The target is a DUF721 domain-containing protein from Porphyromonas.

Target sequence: MQRKDPKPLGEIISDWLSESPEVDQGLLELKALQYLRTRFYPLRRQIRELSISDHTLQMRITSASLRQEIRLTQQQLIEQINAQLQYDLIDEIIIR

Starting nanobody (VHH) sequence: EVKLVESGGGLVQPGGSLRLSCAASGGTFSSYQFGWYRQTPGKQRDLVADIDSDGDTYYGDSVKGRFTISRDNTKNTVYLQMNSLKPEDTAVYYCARIDTTIGRLLGFRPYYWGQGTQVTVSS

All structures and outcomes described here are computed predictions, and none has been measured in an experiment.

The first step makes G103A and L106D in the binder's CDR3 (numbered sequentially along the chain), and the predicted effect is negative. In the starting design, the backbone of Gly103 hydrogen-bonds to target Gln80, while Leu106 rests against target Phe40, Gln80 and Ile81. The variant cannot be placed reliably on the target. Putting a charge against that largely nonpolar patch is a plausible cause, although the alanine may contribute. The starting design remains the parent sequence, the one on which the next mutations are made.

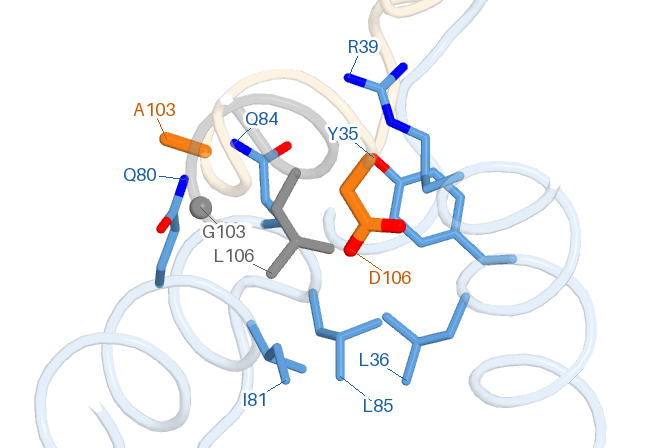
Binder mutations G103A and L106D are overlaid on the parent pose near target Tyr35, Leu36, Arg39, Gln80 and Ile81, with old side chains gray, new ones orange and target residues blue. Only one of the repeated predictions is pictured each time, with dashes for its possible hydrogen bonds; the text follows the consensus of the predictions, so the two can differ.

Next, Y58M in CDR2 together with G103Q is computed to be strongly favorable. Binder Tyr58 lies against target Arg44, whereas Met58 reaches both Arg44 and Arg45. Binder Gln103 keeps the backbone hydrogen bond to target Gln80 and adds packing against Thr73, Leu77 and Gln80, a helical surface that glycine has no side chain to cover. Either gain could explain the result, and both mutations enter the parent sequence.

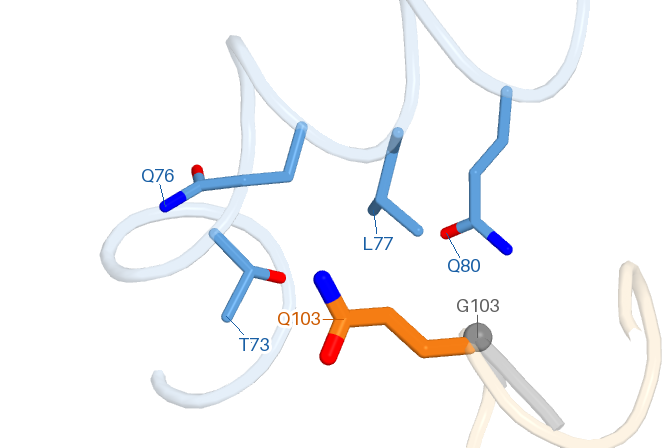
Binder mutation G103Q is shown with target Thr73, Gln76, Leu77 and Gln80.

For I102M, in CDR3, the predicted effect is strongly negative. Like isoleucine, the methionine contacts target Phe40, Glu69 and Ile70, but it trades Leu77 for Leu66, and the pose shifts. Binder Gln103 loses its contact with target Leu77 and its hydrogen bond to Gln80, while binder Leu106 leaves target Ile81 and picks up Arg39, Thr73 and Gln76. The branched shape of isoleucine probably helps seat the whole loop, and Ile102 stays.

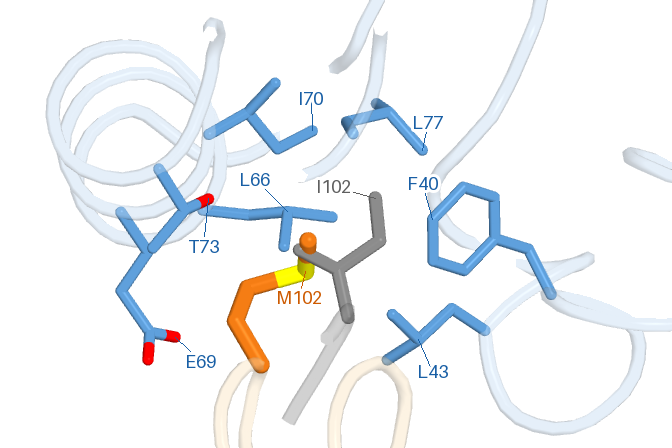
Binder mutation I102M appears among target Phe40, Leu43, Leu66, Glu69, Ile70, Thr73 and Leu77.

Y111R, further along CDR3, is computed to be highly unfavorable. Binder Tyr111 only grazes target Pro42, yet with arginine no dependable pose emerges. So light a contact does not explain a loss this large. The parent sequence is unchanged.

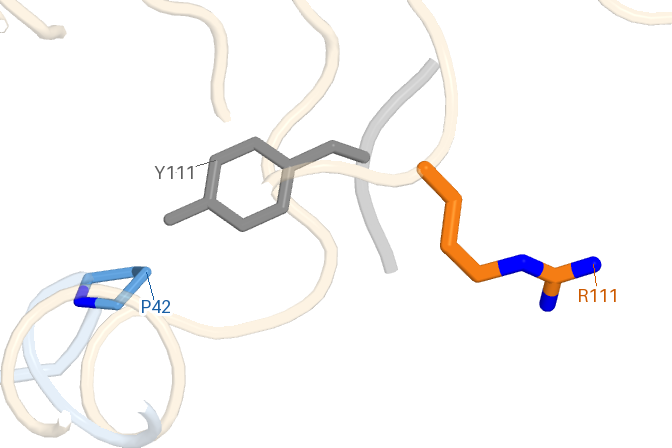
Binder mutation Y111R is laid onto the parent pose beside target Pro42.

The CDR2 mutation D50G has a large negative predicted effect. Binder Asp50 forms salt bridges with target Arg44 and Arg45, along with a backbone hydrogen bond to Arg45. Glycine removes the carboxylate, and the variant's position on the target becomes uncertain. Because this mutation comes alone, it suggests that pairing with these arginines is important, though glycine may also loosen the local backbone. Asp50 is retained.

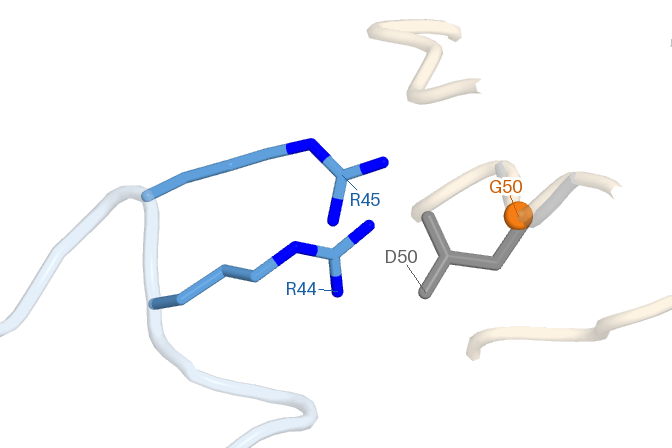
Binder mutation D50G is superimposed on the parent pose with target Arg44 and Arg45.

Combining I102L with L105D is computed to be strongly unfavorable. In the parent sequence, Ile102 nestles among target Phe40, Glu69, Ile70 and Leu77. Binder Leu105 covers target Phe40, Pro42 and Leu43 and makes a backbone hydrogen bond to Arg39. The variant yields no trustworthy complex. Aspartate would have to shed water to sit on that nonpolar patch, and leucine branches differently from isoleucine, so either mutation could be responsible. Neither is kept.

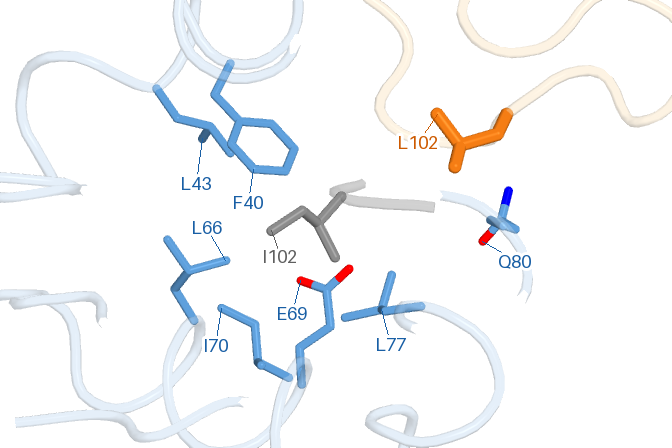
Binder mutation I102L is overlaid on the parent pose among target Phe40, Leu43, Leu66, Glu69, Ile70 and Leu77.

With I98F and L106I, both in CDR3, the predicted effect is sharply negative. Binder Ile98 sits against target Pro42, and binder Leu106 against target Phe40, Gln80 and Ile81, but their replacements cannot be located with confidence. Both mutations preserve hydrophobic character, which points to a problem of size or shape at one or both sites. The pair is dropped.

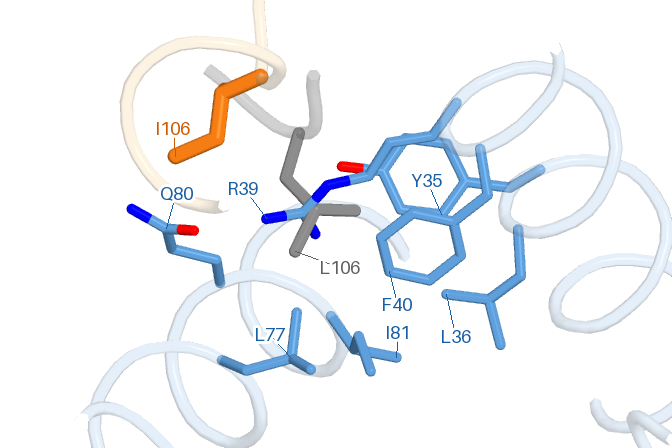
Binder mutation L106I is shown with target Tyr35, Leu36, Arg39, Phe40, Leu77, Gln80 and Ile81.

The next step, T57A in CDR2 with Q103Y, is computed to be favorable. Binder residue 57 only brushes target Arg45 before and after. Binder Tyr103 exchanges target Thr73 for Gln76 while keeping the contacts with Leu77 and Gln80, including the backbone hydrogen bond. Elsewhere, binder Asp52 and Asp56 settle against target Arg45, and Asp56 gains a salt bridge to it. The benefit may come from the ring lying on the helix, from closer CDR2 contacts, or from both. The parent sequence takes both mutations.

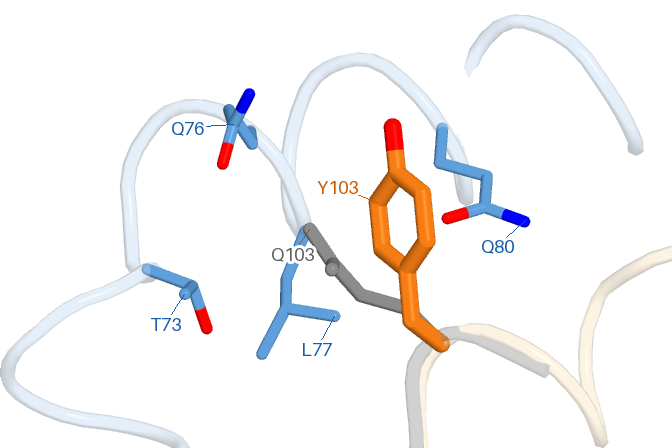
Binder mutation Q103Y appears beside target Thr73, Gln76, Leu77 and Gln80.

In CDR1, Q33D has a strongly negative predicted effect. Binder Gln33 hydrogen-bonds to the backbone of target Pro42, and the aspartate variant has no well-defined placement. Aspartate is shorter and lacks the amide that can donate a hydrogen bond to a backbone carbonyl, so losing that bond is a likely part of the cost. Gln33 stays.

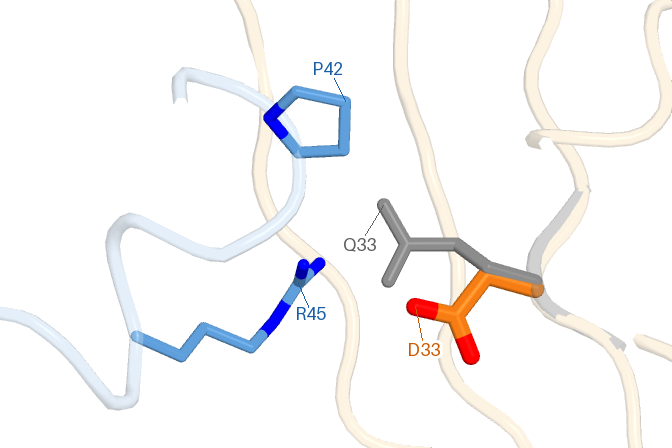
Binder mutation Q33D is laid onto the parent pose near target Pro42 and Arg45.

I102L, now paired with R109Y in CDR3, is computed to be highly unfavorable. At this stage binder Ile102 contacts target Phe40, Leu43, Leu66, Glu69, Ile70 and Leu77, while binder Arg109 has no consistent partner on the target. The variant's binding mode is unresolved. Together with I102M, this suggests a site that prefers isoleucine's shape, but an effect of Tyr109 on the binder's loop cannot be excluded. Both mutations are set aside.

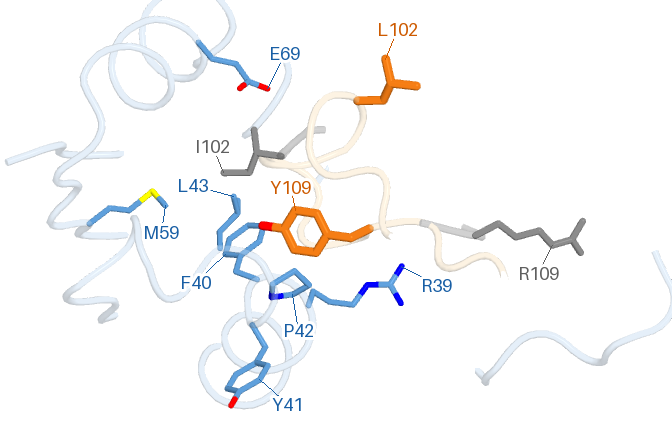
Binder mutations I102L and R109Y are overlaid on the parent pose with target Arg39, Phe40, Tyr41, Pro42, Leu43, Met59 and Glu69.

When the reversion M58Y accompanies Y103R, the predicted effect is strongly negative. Binder Met58 lies along target Arg44 and Arg45, and binder Tyr103 along target Gln76, Leu77 and Gln80. No reliable arrangement is found for the variant. A charge beside target Leu77 may be costly, and the earlier Tyr58 of the binder reaches only target Arg44, but this step cannot separate the two effects. The parent sequence stands.

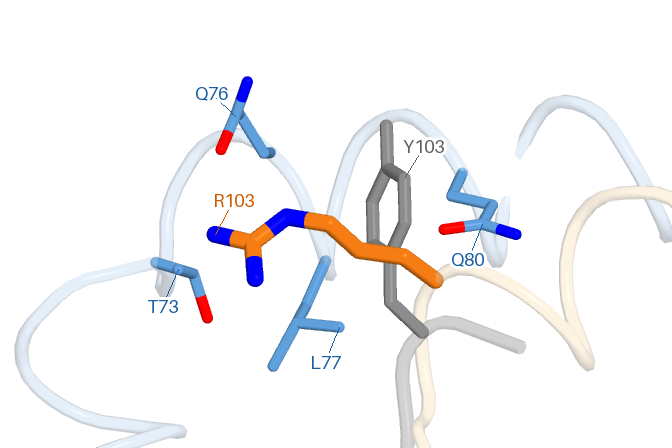
Binder mutation Y103R is superimposed on the parent pose beside target Thr73, Gln76, Leu77 and Gln80.

On its own, Y103L has a positive predicted effect. The leucine keeps tyrosine's contacts with target Gln76 and Leu77 and adds Thr73, while giving up both the packing and the backbone hydrogen bond with Gln80. That bond therefore appears dispensable, and a compact aliphatic side chain seems to fit this helix face better than a ring does. Leu103 joins the parent sequence.

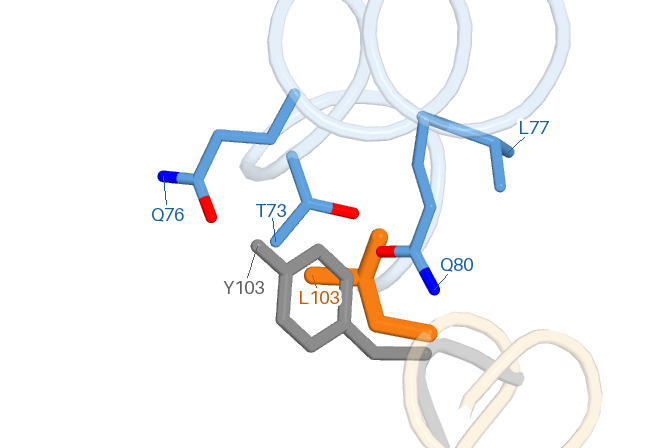
Binder mutation Y103L is shown with target Thr73, Gln76, Leu77 and Gln80.

Q33M with T101S, in CDR3, is computed to be unfavorable. Binder Met33 still touches target Pro42 but cannot make glutamine's hydrogen bond, and binder residue 101 stays in marginal contact with target Glu69. In addition, binder Asp52 and Asp56 lose their packing against target Arg45, and binder Thr100 comes away from target Leu43. The missing hydrogen bond would fit the Q33D result, although the serine may share the blame. Neither mutation is carried forward.

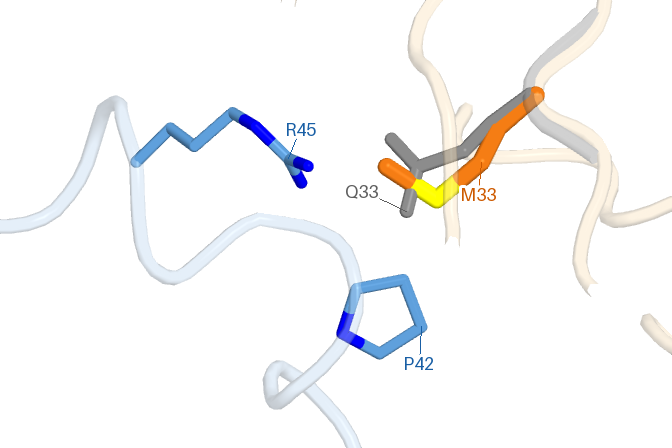
Binder mutation Q33M appears next to target Pro42 and Arg45.

The predicted effect of L103I plus L105R is strongly negative. Binder Leu103 covers target Thr73, Gln76 and Leu77, and binder Leu105 covers target Phe40, Pro42 and Leu43. The new residues cannot be placed dependably. As with L105D, a charge is brought to a nonpolar patch, which is a reasonable suspect, but again a second mutation clouds the reading. Both leucines remain.

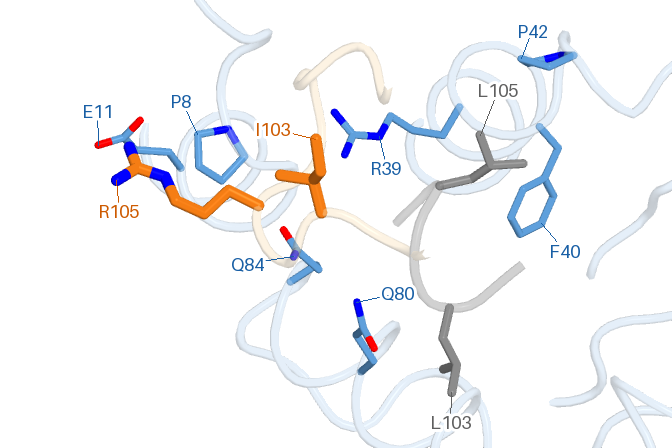
Binder mutations L103I and L105R are laid onto the parent pose near target Arg39, Phe40, Pro42, Gln80 and Gln84.

As a single mutation, L105W is computed to be highly unfavorable. The tryptophan keeps the backbone hydrogen bond to target Arg39 and the contacts with Pro42 and Leu43, but loses Phe40. Binder Asp56, Ile102 and Leu103 also lose packing with target Arg45, Leu43 and Leu77, respectively. New contacts from binder Leu47 to target Tyr41 and from binder Tyr111 to target Pro42 do not compensate. The indole is probably too bulky to let its neighbors seat well, and Leu105 is kept.

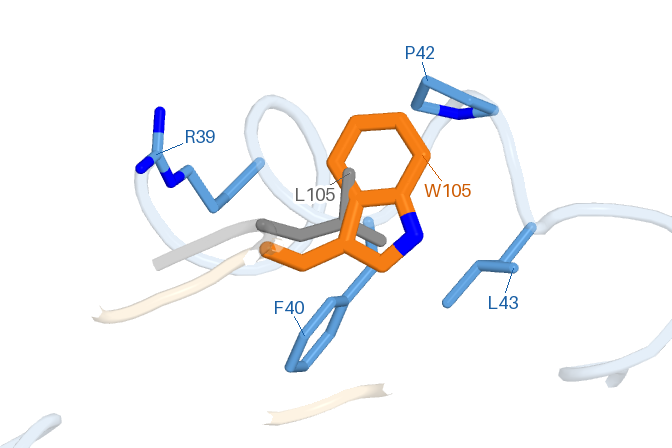
Binder mutation L105W is shown with target Arg39, Phe40, Pro42 and Leu43.

For Q33F with D52W, the predicted effect is negative by a wide margin. Binder Gln33 supplies the hydrogen bond to target Pro42, and binder Asp52 lies against target Arg45 in a salt bridge. Phenylalanine cannot make the first interaction, nor tryptophan the salt bridge, and the variant has no convincing pose. Lost polar pairing, added bulk or both may be at work. The parent sequence takes neither mutation.

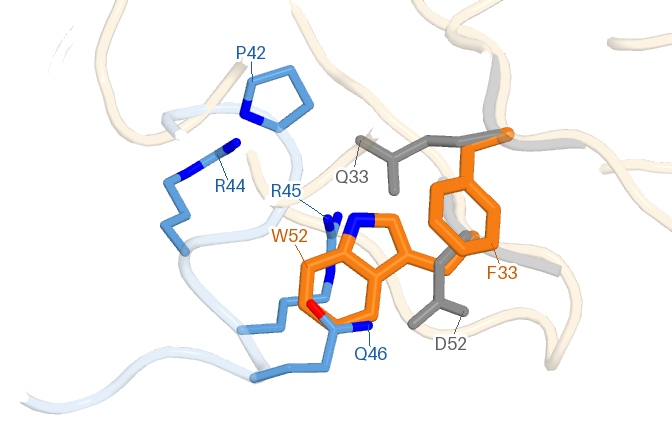
Binder mutations Q33F and D52W are overlaid on the parent pose near target Pro42, Arg44, Arg45 and Gln46.

A step joining D50E and L106Y is computed to be strongly unfavorable. Binder Asp50 bridges target Arg44 and Arg45, while binder Leu106 now contacts target Arg39, Phe40 and Leu77, with a backbone hydrogen bond to Arg39. The variant's geometry is too uncertain to read. Glutamate preserves the charge but extends its reach, and tyrosine is larger and more polar than leucine, so either might spoil a close fit. Both are discarded.

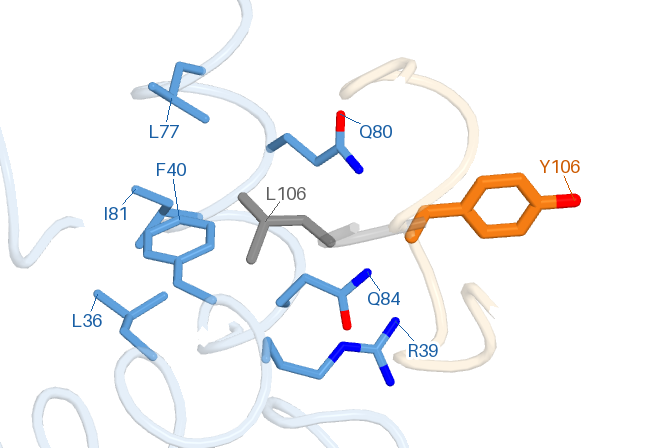
Binder mutation L106Y is superimposed on the parent pose among target Leu36, Arg39, Phe40, Leu77, Gln80 and Ile81.

With I51V in CDR2 and F108K in CDR3, the predicted effect is roughly neutral. Binder residue 51 only skims target Arg45 in either form, and binder residue 108 makes no lasting target contact as phenylalanine or lysine. Their peripheral positions probably explain the tolerance. With no clear gain, the parent sequence stays as it is.

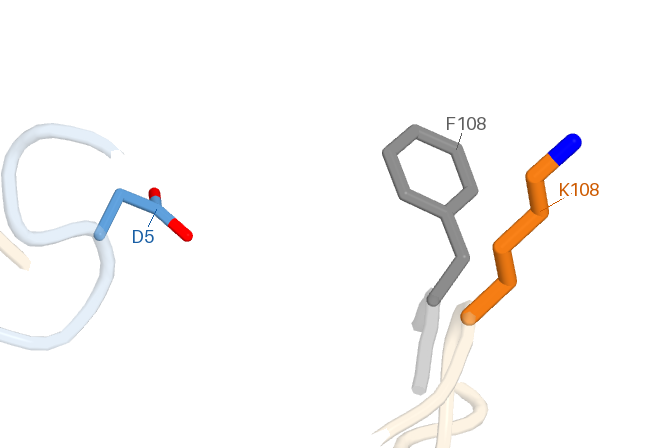
Binder mutation F108K is shown with target Asp5.

The best design overall carries T57A, Y58M and G103L relative to the start. It is computed to be far more favorable than the starting nanobody, and its interface is predicted with confidence.

Final sequence: EVKLVESGGGLVQPGGSLRLSCAASGGTFSSYQFGWYRQTPGKQRDLVADIDSDGDAMYGDSVKGRFTISRDNTKNTVYLQMNSLKPEDTAVYYCARIDTTILRLLGFRPYYWGQGTQVTVSS

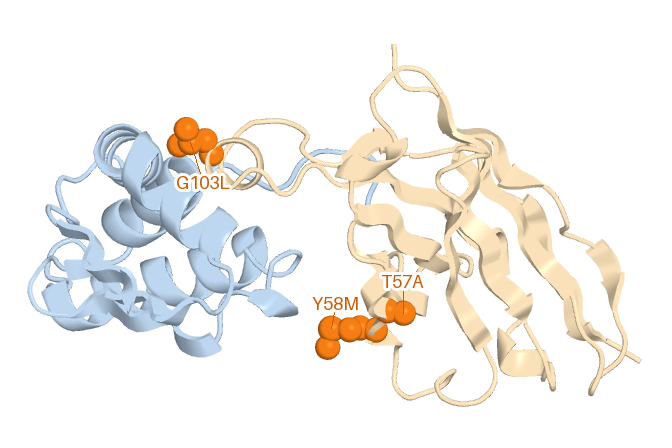
The whole final complex is shown with the target pale blue, the binder pale orange and the side chains that differ from the start as orange spheres.

The predictions favor a binder that meets this target with two kinds of chemistry. Around target Arg44 and Arg45, they favor acidic CDR2 residues: Asp50 pairs with both arginines, Asp52 and Asp56 pair with Arg45, and Met58 lies alongside. Nearby, they favor a hydrogen-bond donor, binder Gln33, for the backbone of target Pro42.

Across target Phe40, Pro42, Leu43, Ile70 and Leu77, the predictions favor medium-sized aliphatic side chains in CDR3, namely Ile98, Ile102, Leu103, Leu105 and Leu106, supported by Thr100. Backbone hydrogen bonds tie binder residue 102 to target Glu69, and binder residues 105 to 107 to target Arg39. Single mutations give the clearest support for binder Gln33, Asp50, Ile102, Leu103 and Leu105, and also for Tyr111 despite its slight contact.

To preserve predicted binding, avoid stripping the acids from CDR2, changing the shape of binder Ile102 or enlarging binder Leu105. Charges at binder positions 103, 105 and 106 also look best avoided, although that lesson rests on paired mutations.